The target is the tyrosine-protein kinase srk2.

Target sequence: MFLYAVCTNEEPIYIVTELMKHGSLLEYLKGEGKYLKLPELIDMGAQVAAGMAYLERMNYIHRDLAARNILVGEDNVCKVADFGLARLIEDDEYNPHQGAKFPIKWTAPEAALYNKFTIKSDVWSFGILLVELVTHGRVPYPGMTNAEVLAQAERGYRMPKPMDTPDALYGIMLECWKKNEYDRPTFEYLQSLLEDYFVSTEPNYKKLDP

Starting minibinder: SERERRILKYLKYIKRFNKFNVADFLIKELEYHLGKHERILRFLSSQEDTELVRVVKSMARRTIAEIRRELRERRR

The predicted pose of the binder on its target:
């Protein structure tokens, strides 16, 4: 199996398969990364947003953004995996989304209900990935079935703020889960917000509590 | 130096932002980036006028003009 991560000529370094030694972000958060603190978690979120901002600029849609599809290398380097290519090699090669069930809990309501996948539905999934980060890989919507999640999200229900999550970060999650997909932020903005999260000269500055 | 590293960080940010089409941003996102570019320009205007500083100021000014133009068009 051959995995592809996002690669740019002028953006952060891209290394496919070379040394993504920690495997998926999901496994990392549950294992070797279980003691990561908020600054590392937000930085990892910013890196994922950077990879998605590249896809956004190239007019690509991921469709399955989740911690399981992020690769982690040395020094907490995160790369968005090209899951579709791996699926083509391993599964029914030319029909990956037909042979896979939608991961309802990560999928925007309009994508799950009406097959309307856009970069804005990926933004919704990113908000869920932020929950995965701060909860160290917990399944989102604990105690709810997929059917319950879909029905409740369409009615306006959103996950409550996870434990030990700053209000500002939860606000970013809520922006990703706007009902109208066109009101959801761009990945470039999400990258900028997360990179600037602790910078004192920016309007969204947040002091790091010891 | 710390200042040179900060100026290079600003250069990277401005170059990255300029790869995107301003029409693809929400108004609040354009306002965020406008404010950030204006703060960068103010900082650079207080620095010794090296060639690096002049290049980054020029890029910031062009980007600010572009964002302001897009915001004006949306108000109409």

Every structure here was computed rather than measured, as was every verdict on whether a change strengthened, weakened or maintained binding.

## Step 1: F17L/F25L/K28G

We began with F17L/F25L/K28G. The binder's Phe17 grazed the target's Glu188, its loop residue Phe25 rested against that same glutamate, and its Lys28 formed a salt bridge with Glu175.

The modelled interaction got weaker, so the starting design remained our reference. Leu17 still grazed Glu188, while Leu25 and Gly28 only brushed the target's Thr186 and Tyr189, respectively. Losing aromatic packing and a charge pair together probably explained the drop.

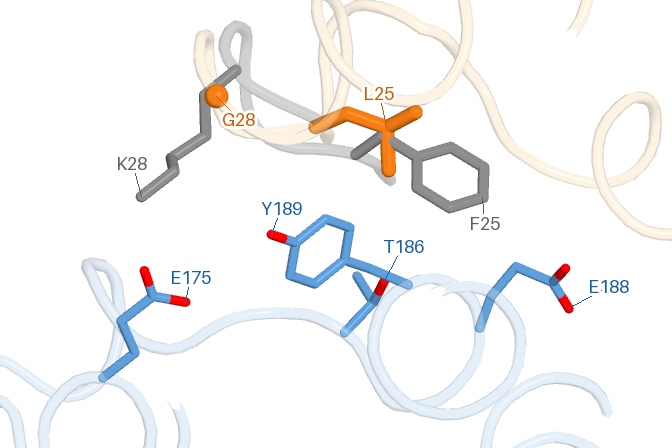
F25L and K28G near Glu175, Thr186, Glu188 and Tyr189, with old side chains in gray, new ones in orange and target residues in blue. Only one of the repeated predictions is pictured each time, with dashes for its possible hydrogen bonds; the description keeps to bonds found in a majority of the models.

## Step 2: Y32F

Next came Y32F, in the binder's second helix. Tyr32 lay against the target's Tyr189 and Leu193 and hydrogen-bonded to Asp196.

The modelled interaction became far weaker, and the binder could no longer be placed reliably. Phenylalanine keeps the ring but lacks the hydroxyl, which suggested that this polar tip helped anchor the helix.

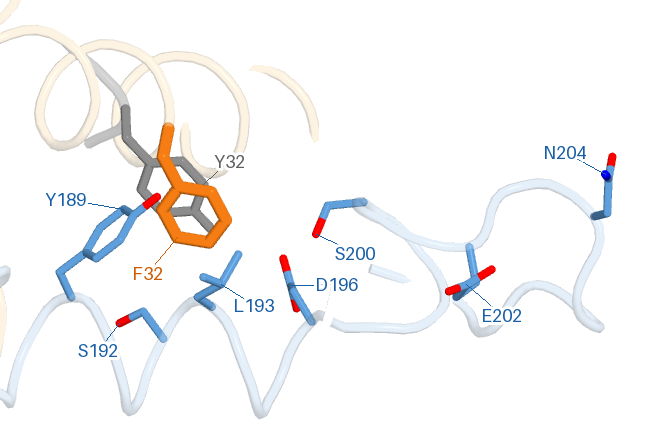
Y32F with the target's Tyr189, Ser192, Leu193 and Asp196.

## Step 3: F20Y

F20Y made the opposite exchange in the binder's loop, where Phe20 sat against the target's Ala53, Arg57 and Glu188.

This strengthened the modelled interaction, and the variant became the reference. Tyr20 packed against the target's Glu56, Arg57 and Glu188, and hydrogen-bonded to Glu56 and the backbone of Ala53. The ring apparently kept its seat among long, charged side chains while the hydroxyl found polar partners.

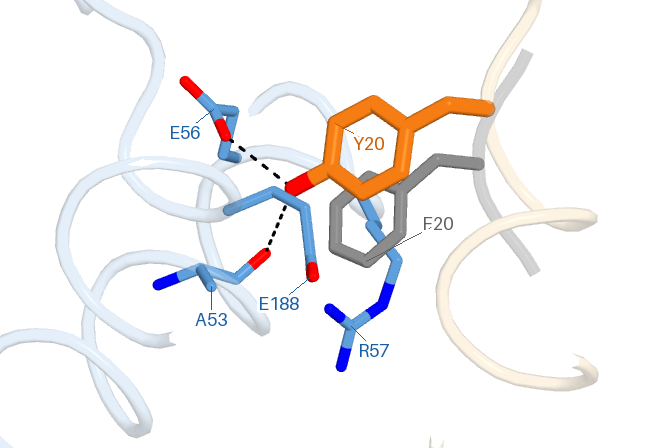
F20Y with the target's Ala53, Glu56, Arg57 and Glu188.

## Step 4: R16W

R16W took us to the binder's first helix. Arg16 formed a salt bridge with the target's Glu188, hydrogen-bonded to Ser192 and leaned on Gln191, although it also lay near the like-charged Arg57.

The modelled interaction weakened sharply, leaving no trustworthy pose. Tryptophan is bulky and neutral, and presumably could not replace a flexible, positive side chain reaching for Glu188.

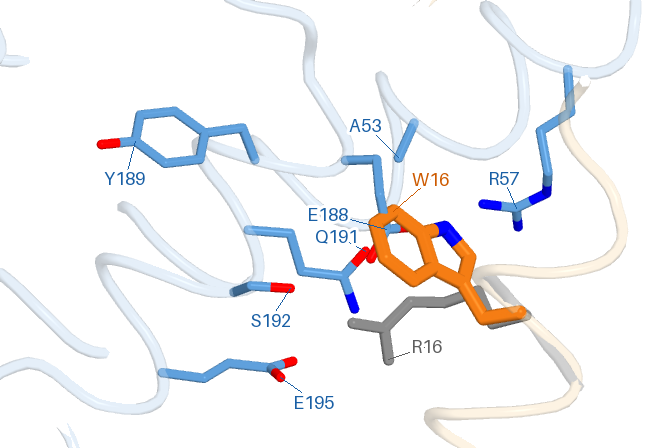
R16W, overlaid on the earlier design's pose, with the target's Arg57, Glu188, Gln191 and Ser192.

## Step 5: Y10L/R16K/E29F

Now consider Y10L/R16K/E29F. The binder's Tyr10 had no lasting contact, and Arg16 paired with the target's Glu188. Glu29, in the second helix, nestled against the target's Pro185, Thr186 and Tyr189, hydrogen-bonding to both the side chain and backbone of Thr186.

The result was a much weaker modelled interaction with no dependable placement. Lysine kept the charge at position 16, but phenylalanine could not reproduce Glu29's hydrogen bonds. That made E29F a plausible cause, though not an isolated one.

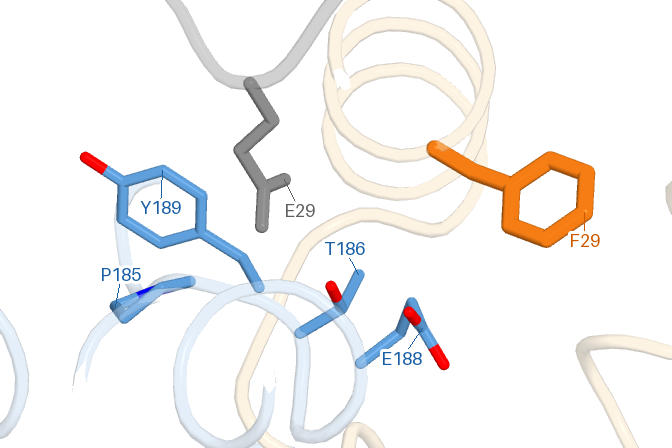
E29F, overlaid on the earlier design's pose, with the target's Pro185, Thr186, Glu188 and Tyr189.

## Step 6: R16I/Y20A/Y32M

R16I/Y20A/Y32M changed binder residues in both helices and the loop. Arg16 paired with the target's Glu188, Tyr20 bonded to Ala53 and Glu56, and Tyr32 bonded to Asp196 and the backbone of Ser192.

The modelled interaction fell away steeply, and the binder's position became uncertain. All the replacements were nonpolar, so the combined loss of polar anchors was the likely reason.

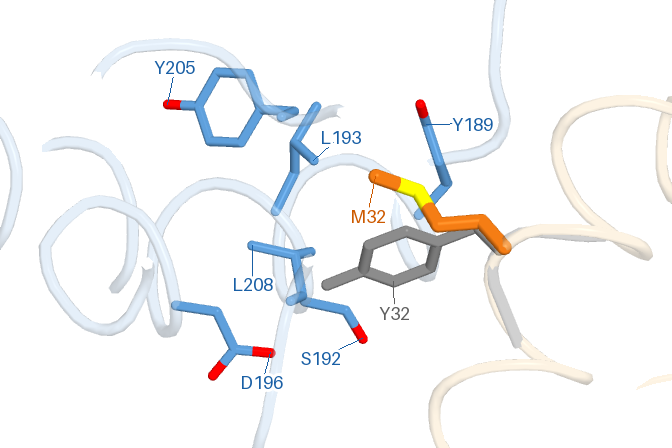
Y32M, overlaid on the earlier design's pose, with the target's Tyr189, Ser192, Leu193 and Asp196.

## Step 7: Y10I/Y20R/K36H

In Y10I/Y20R/K36H, the binder's Tyr10 again had no regular partner. Tyr20 lay among the target's Glu56, Arg57 and Glu188, and Lys36, in the second helix, formed a salt bridge with Asp196.

Here the modelled interaction was far weaker, with no convincing pose. An arginine at position 20 may have been repelled by the target's Arg57, and histidine, shorter than lysine and mostly neutral, would be a poor partner for Asp196.

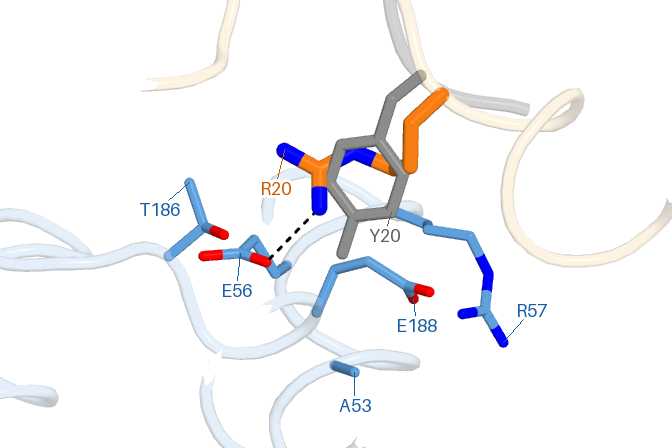
Y20R with the target's Ala53, Glu56, Arg57 and Glu188.

## Step 8: E29D

E29D shortened a side chain by just one carbon. The binder's Glu29 had been hydrogen-bonding to the target's Thr186 while lying against Pro185 and Tyr189.

That was enough to weaken the modelled interaction greatly and leave the pose unresolved. Since the charge was unchanged, reach probably mattered: aspartate may have been too short to engage Thr186 in the same way.

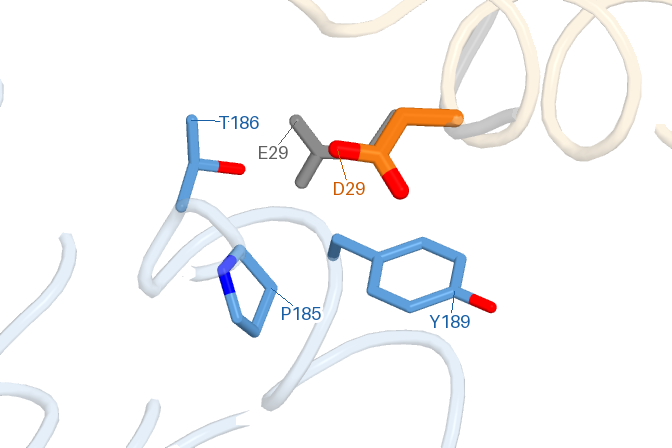
E29D, overlaid on the earlier design's pose, with the target's Pro185, Thr186 and Tyr189.

## Step 9: Y13H/R16L/L26I

Then came Y13H/R16L/L26I. The binder's Tyr13 skimmed the target's Glu188 and Ser192, Arg16 bonded to both, and Leu26 rested on Asp183.

The modelled interaction got much weaker, and the pose shifted. His13 still skimmed Glu188 and Ile26 still met Asp183, but Leu16 merely leaned on the target's Arg57, and the binder's Phe25 came off Glu188. The missing salt bridge looked like the main cost.

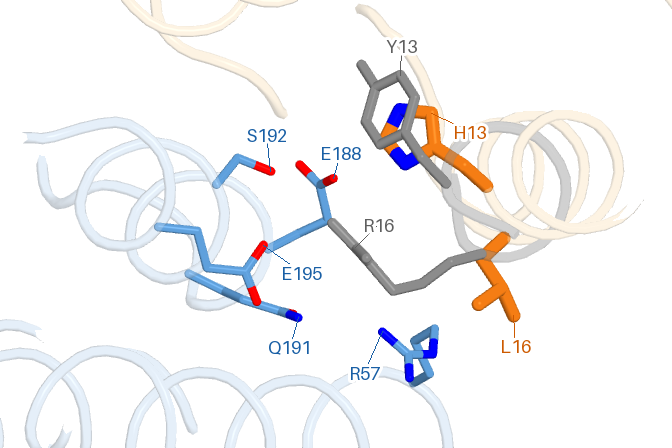
R16L and Y13H with the target's Arg57, Glu188, Gln191 and Ser192.

## Step 10: L26Q

L26Q put a polar side chain in the binder's loop, where Leu26 touched the target's Asp183.

The modelled interaction was essentially unchanged, and the reference kept its leucine. Gln26 preserved the packing and added hydrogen bonds to the backbone of the target's Asp183 and Arg184. Perhaps these only replaced bonds to water, so the extra contacts brought no net benefit.

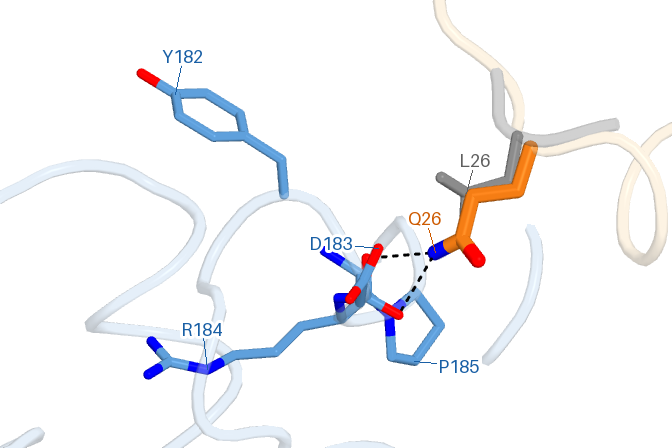
L26Q with the target's Tyr182, Asp183, Arg184 and Pro185.

## Step 11: F25Y/K28M/R39V

Before F25Y/K28M/R39V, the binder's Phe25 lay against the target's Thr186 and Glu188, Lys28 paired with Glu175, and Arg39 had no consistent contact.

A weaker modelled interaction followed, along with a shift in pose. Tyr25 hydrogen-bonded to Glu188, Met28 packed against the target's Glu175 and Tyr189, and Val39 made no lasting contact. These gains apparently did not repay the lost salt bridge and the loss of the binder's Tyr32 bond to Asp196.

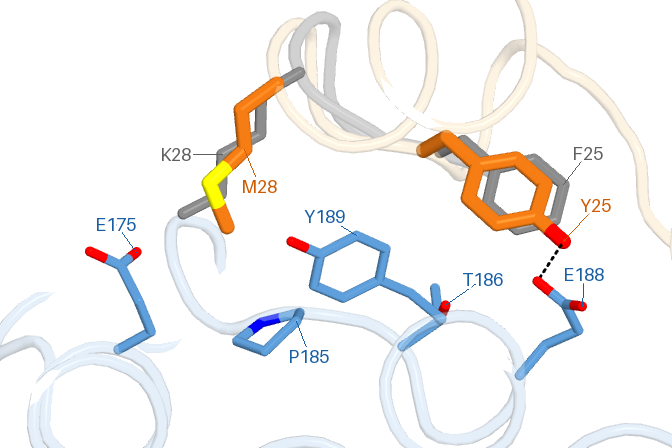
F25Y and K28M with the target's Glu175, Thr186, Glu188 and Tyr189.

## Step 12: K19Q/D24R/H33F

With K19Q/D24R/H33F, we come to the binder's Lys19, which leaned on the target's Arg57. Its Asp24 only brushed Thr186, and its His33 lightly touched Glu188, Tyr189 and Ser192.

The modelled interaction grew stronger, and all three mutations entered the reference. Gln19 hydrogen-bonded to Arg57, Arg24 bonded to the backbone of the target's Glu56, and Phe33 packed against Glu188 and Tyr189. Removing a positive charge beside Arg57 and filling space with a larger ring could both have helped. The gain came even though the binder's Arg16 lost its hydrogen bond to Ser192, and its Tyr32 the one to Asp196.

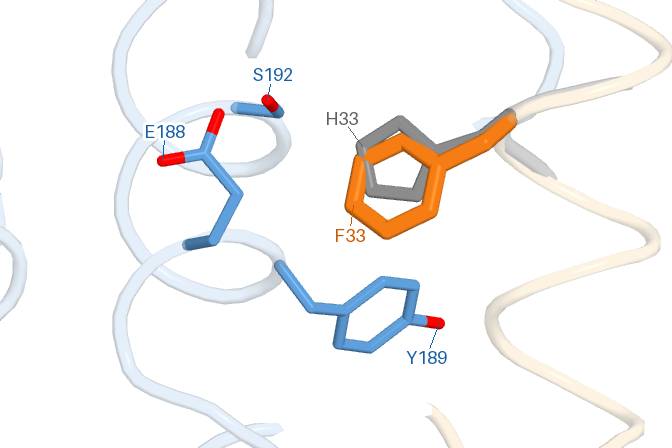
H33F with the target's Glu188, Tyr189 and Ser192.

## Step 13: E29L

E29L returned to the binder's Glu29, still bonded to the target's Thr186 and tucked against Pro185 and Tyr189.

The modelled interaction weakened drastically, and no reliable pose emerged. Leucine offers packing but no side-chain hydrogen bonds. Taken with the aspartate result, this suggested that the site needed both length and a polar tip.

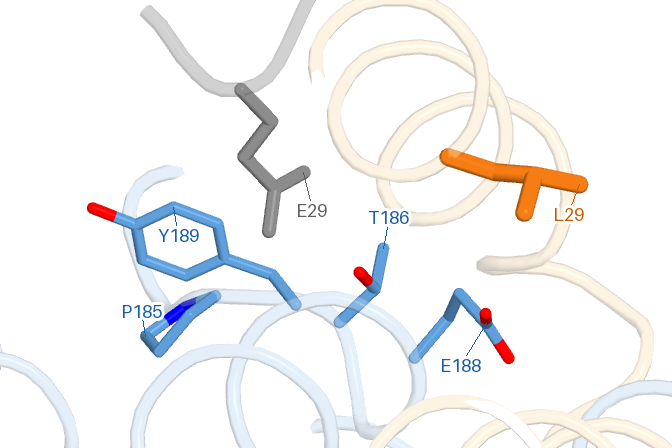
E29L, overlaid on the earlier design's pose, with the target's Pro185, Thr186, Glu188 and Tyr189.

## Step 14: Y13F/V22P/A23S

Y13F/V22P/A23S involved the fringe of the interface. The binder's Tyr13 grazed the target's Glu188 and Ser192, while Val22 and Ala23, in the loop, had no steady partners.

The modelled interaction got stronger, and this design was carried forward as the reference. Phe13 only grazed Glu188, and Pro22 and Ser23 stayed clear, so their own contacts did not explain the gain. Elsewhere, the binder's Tyr32 and Lys36 gained hydrogen bonds to Ser192, and Phe33 packed against it. Proline may have stiffened the loop and helped seat the second helix.

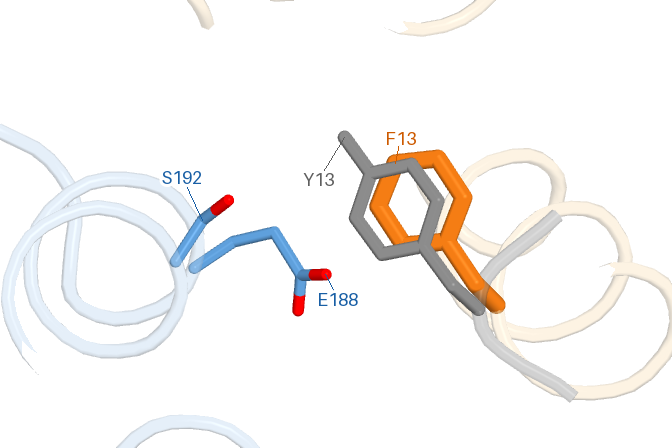
Y13F with the target's Glu188 and Ser192.

## Step 15: R6K/F25L/K36L

Next was R6K/F25L/K36L. The binder's Arg6 formed a salt bridge with the target's Asp209, Phe25 covered Thr186 and Glu188, and Lys36 bonded to Ser192 and Asp196.

This left the modelled interaction much weaker. Lys6 had no steady partner, Leu25 packed only against Thr186, and Leu36 just brushed Ser192. The loss of salt bridges and ring packing probably added up, despite a new pairing between the binder's Arg16 and the target's Glu195.

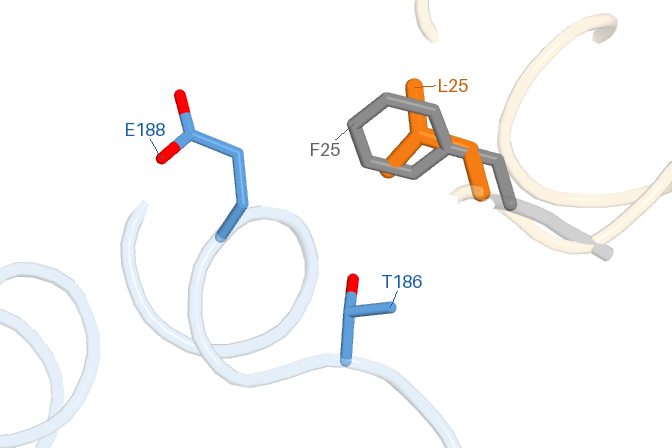
F25L with the target's Thr186 and Glu188.

## Step 16: F25Y/L26I/F33Y

F25Y/L26I/F33Y added hydroxyls to two binder rings and rebranched a leucine. Phe25 lay on the target's Thr186 and Glu188, Leu26 on Asp183, and Phe33 on Glu188, Tyr189 and Ser192.

The modelled interaction dropped a long way. Tyr25 kept its packing partners, but Ile26 only skimmed the target's Tyr182 and Asp183. Tyr33 bonded to the backbone of Glu188 while retaining packing only with Tyr189. The hydroxyls may have fitted awkwardly, though these modest contact changes did not fully explain so large a loss.

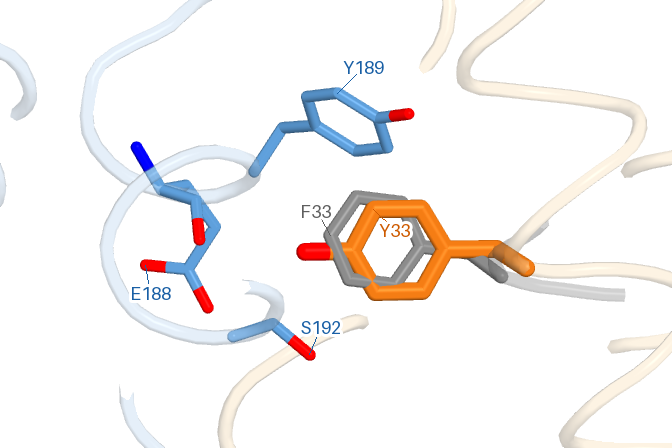
F33Y with the target's Glu188, Tyr189 and Ser192.

## Step 17: Y20A/F25I/Y32F

Y20A/F25I/Y32F altered three of the binder's aromatics. Tyr20 bonded to the target's Glu56 and lay against Arg57 and Glu188, while Phe25 covered Thr186 and Glu188. Tyr32 rested against Tyr189 and Leu193 and bonded to Ser192.

The modelled interaction got weaker. Ala20 touched only Glu188, Ile25 scarcely reached Thr186, and Phe32 lost both the hydrogen bond and the contact with Leu193. Reduced packing and missing hydroxyls were the likely costs. Unlike in step 2, a pose survived with Phe32, perhaps supported by the mutations gained since.

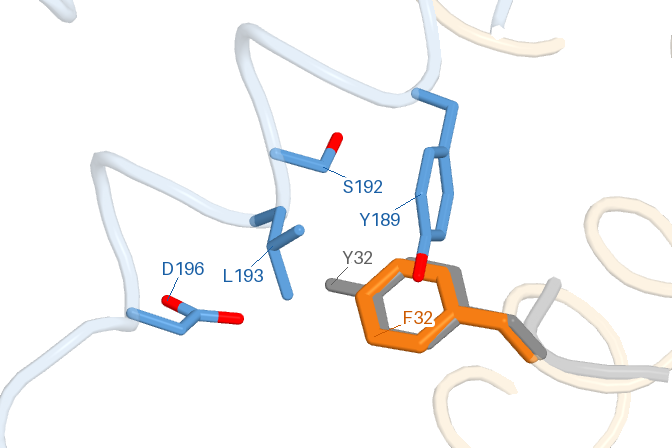
Y32F with the target's Tyr189, Ser192, Leu193 and Asp196.

## What the target wants

The best design was the reference from step 14, carrying Y13F/K19Q/F20Y/V22P/A23S/D24R/H33F. Its modelled interaction was far stronger than the starting design's, and its interface was predicted with confidence.

Final sequence: SERERRILKYLKFIKRFNQYNPSRFLIKELEYFLGKHERILRFLSSQEDTELVRVVKSMARRTIAEIRRELRERRR

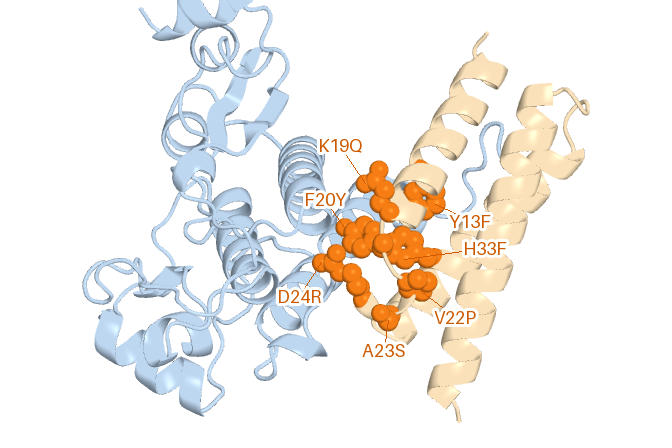
The whole final complex, with the target in pale blue, the binder in pale orange and side chains that differ from the start as orange spheres.

So what did the predictions favor? The clearest evidence came from single mutations. The binder did best with arginine at position 16 to pair with the target's Glu188, and full-length glutamate at 29 to hydrogen-bond to Thr186. Tyrosine was preferred over phenylalanine at 20, beside the target's Glu56 and Arg57, and at 32, along Tyr189, Ser192 and Leu193.

Combined mutations gave less certain support to the binder's Phe25 and Phe33 flanking the target's Glu188, to neutral Gln19 beside Arg57, and to Arg24 reaching the backbone of Glu56. They also favored keeping the binder's Arg6, Lys28 and Lys36 opposite the target's Asp209, Glu175 and Asp196. Binder position 26 accepted leucine or glutamine.

The predictions argued against shortening Glu29, trading the polar anchors for hydrophobic side chains, or shrinking the aromatic rings. Nor did they reward every new hydrogen bond: the added hydroxyl that clearly helped, at position 20, found partners while its ring stayed well packed.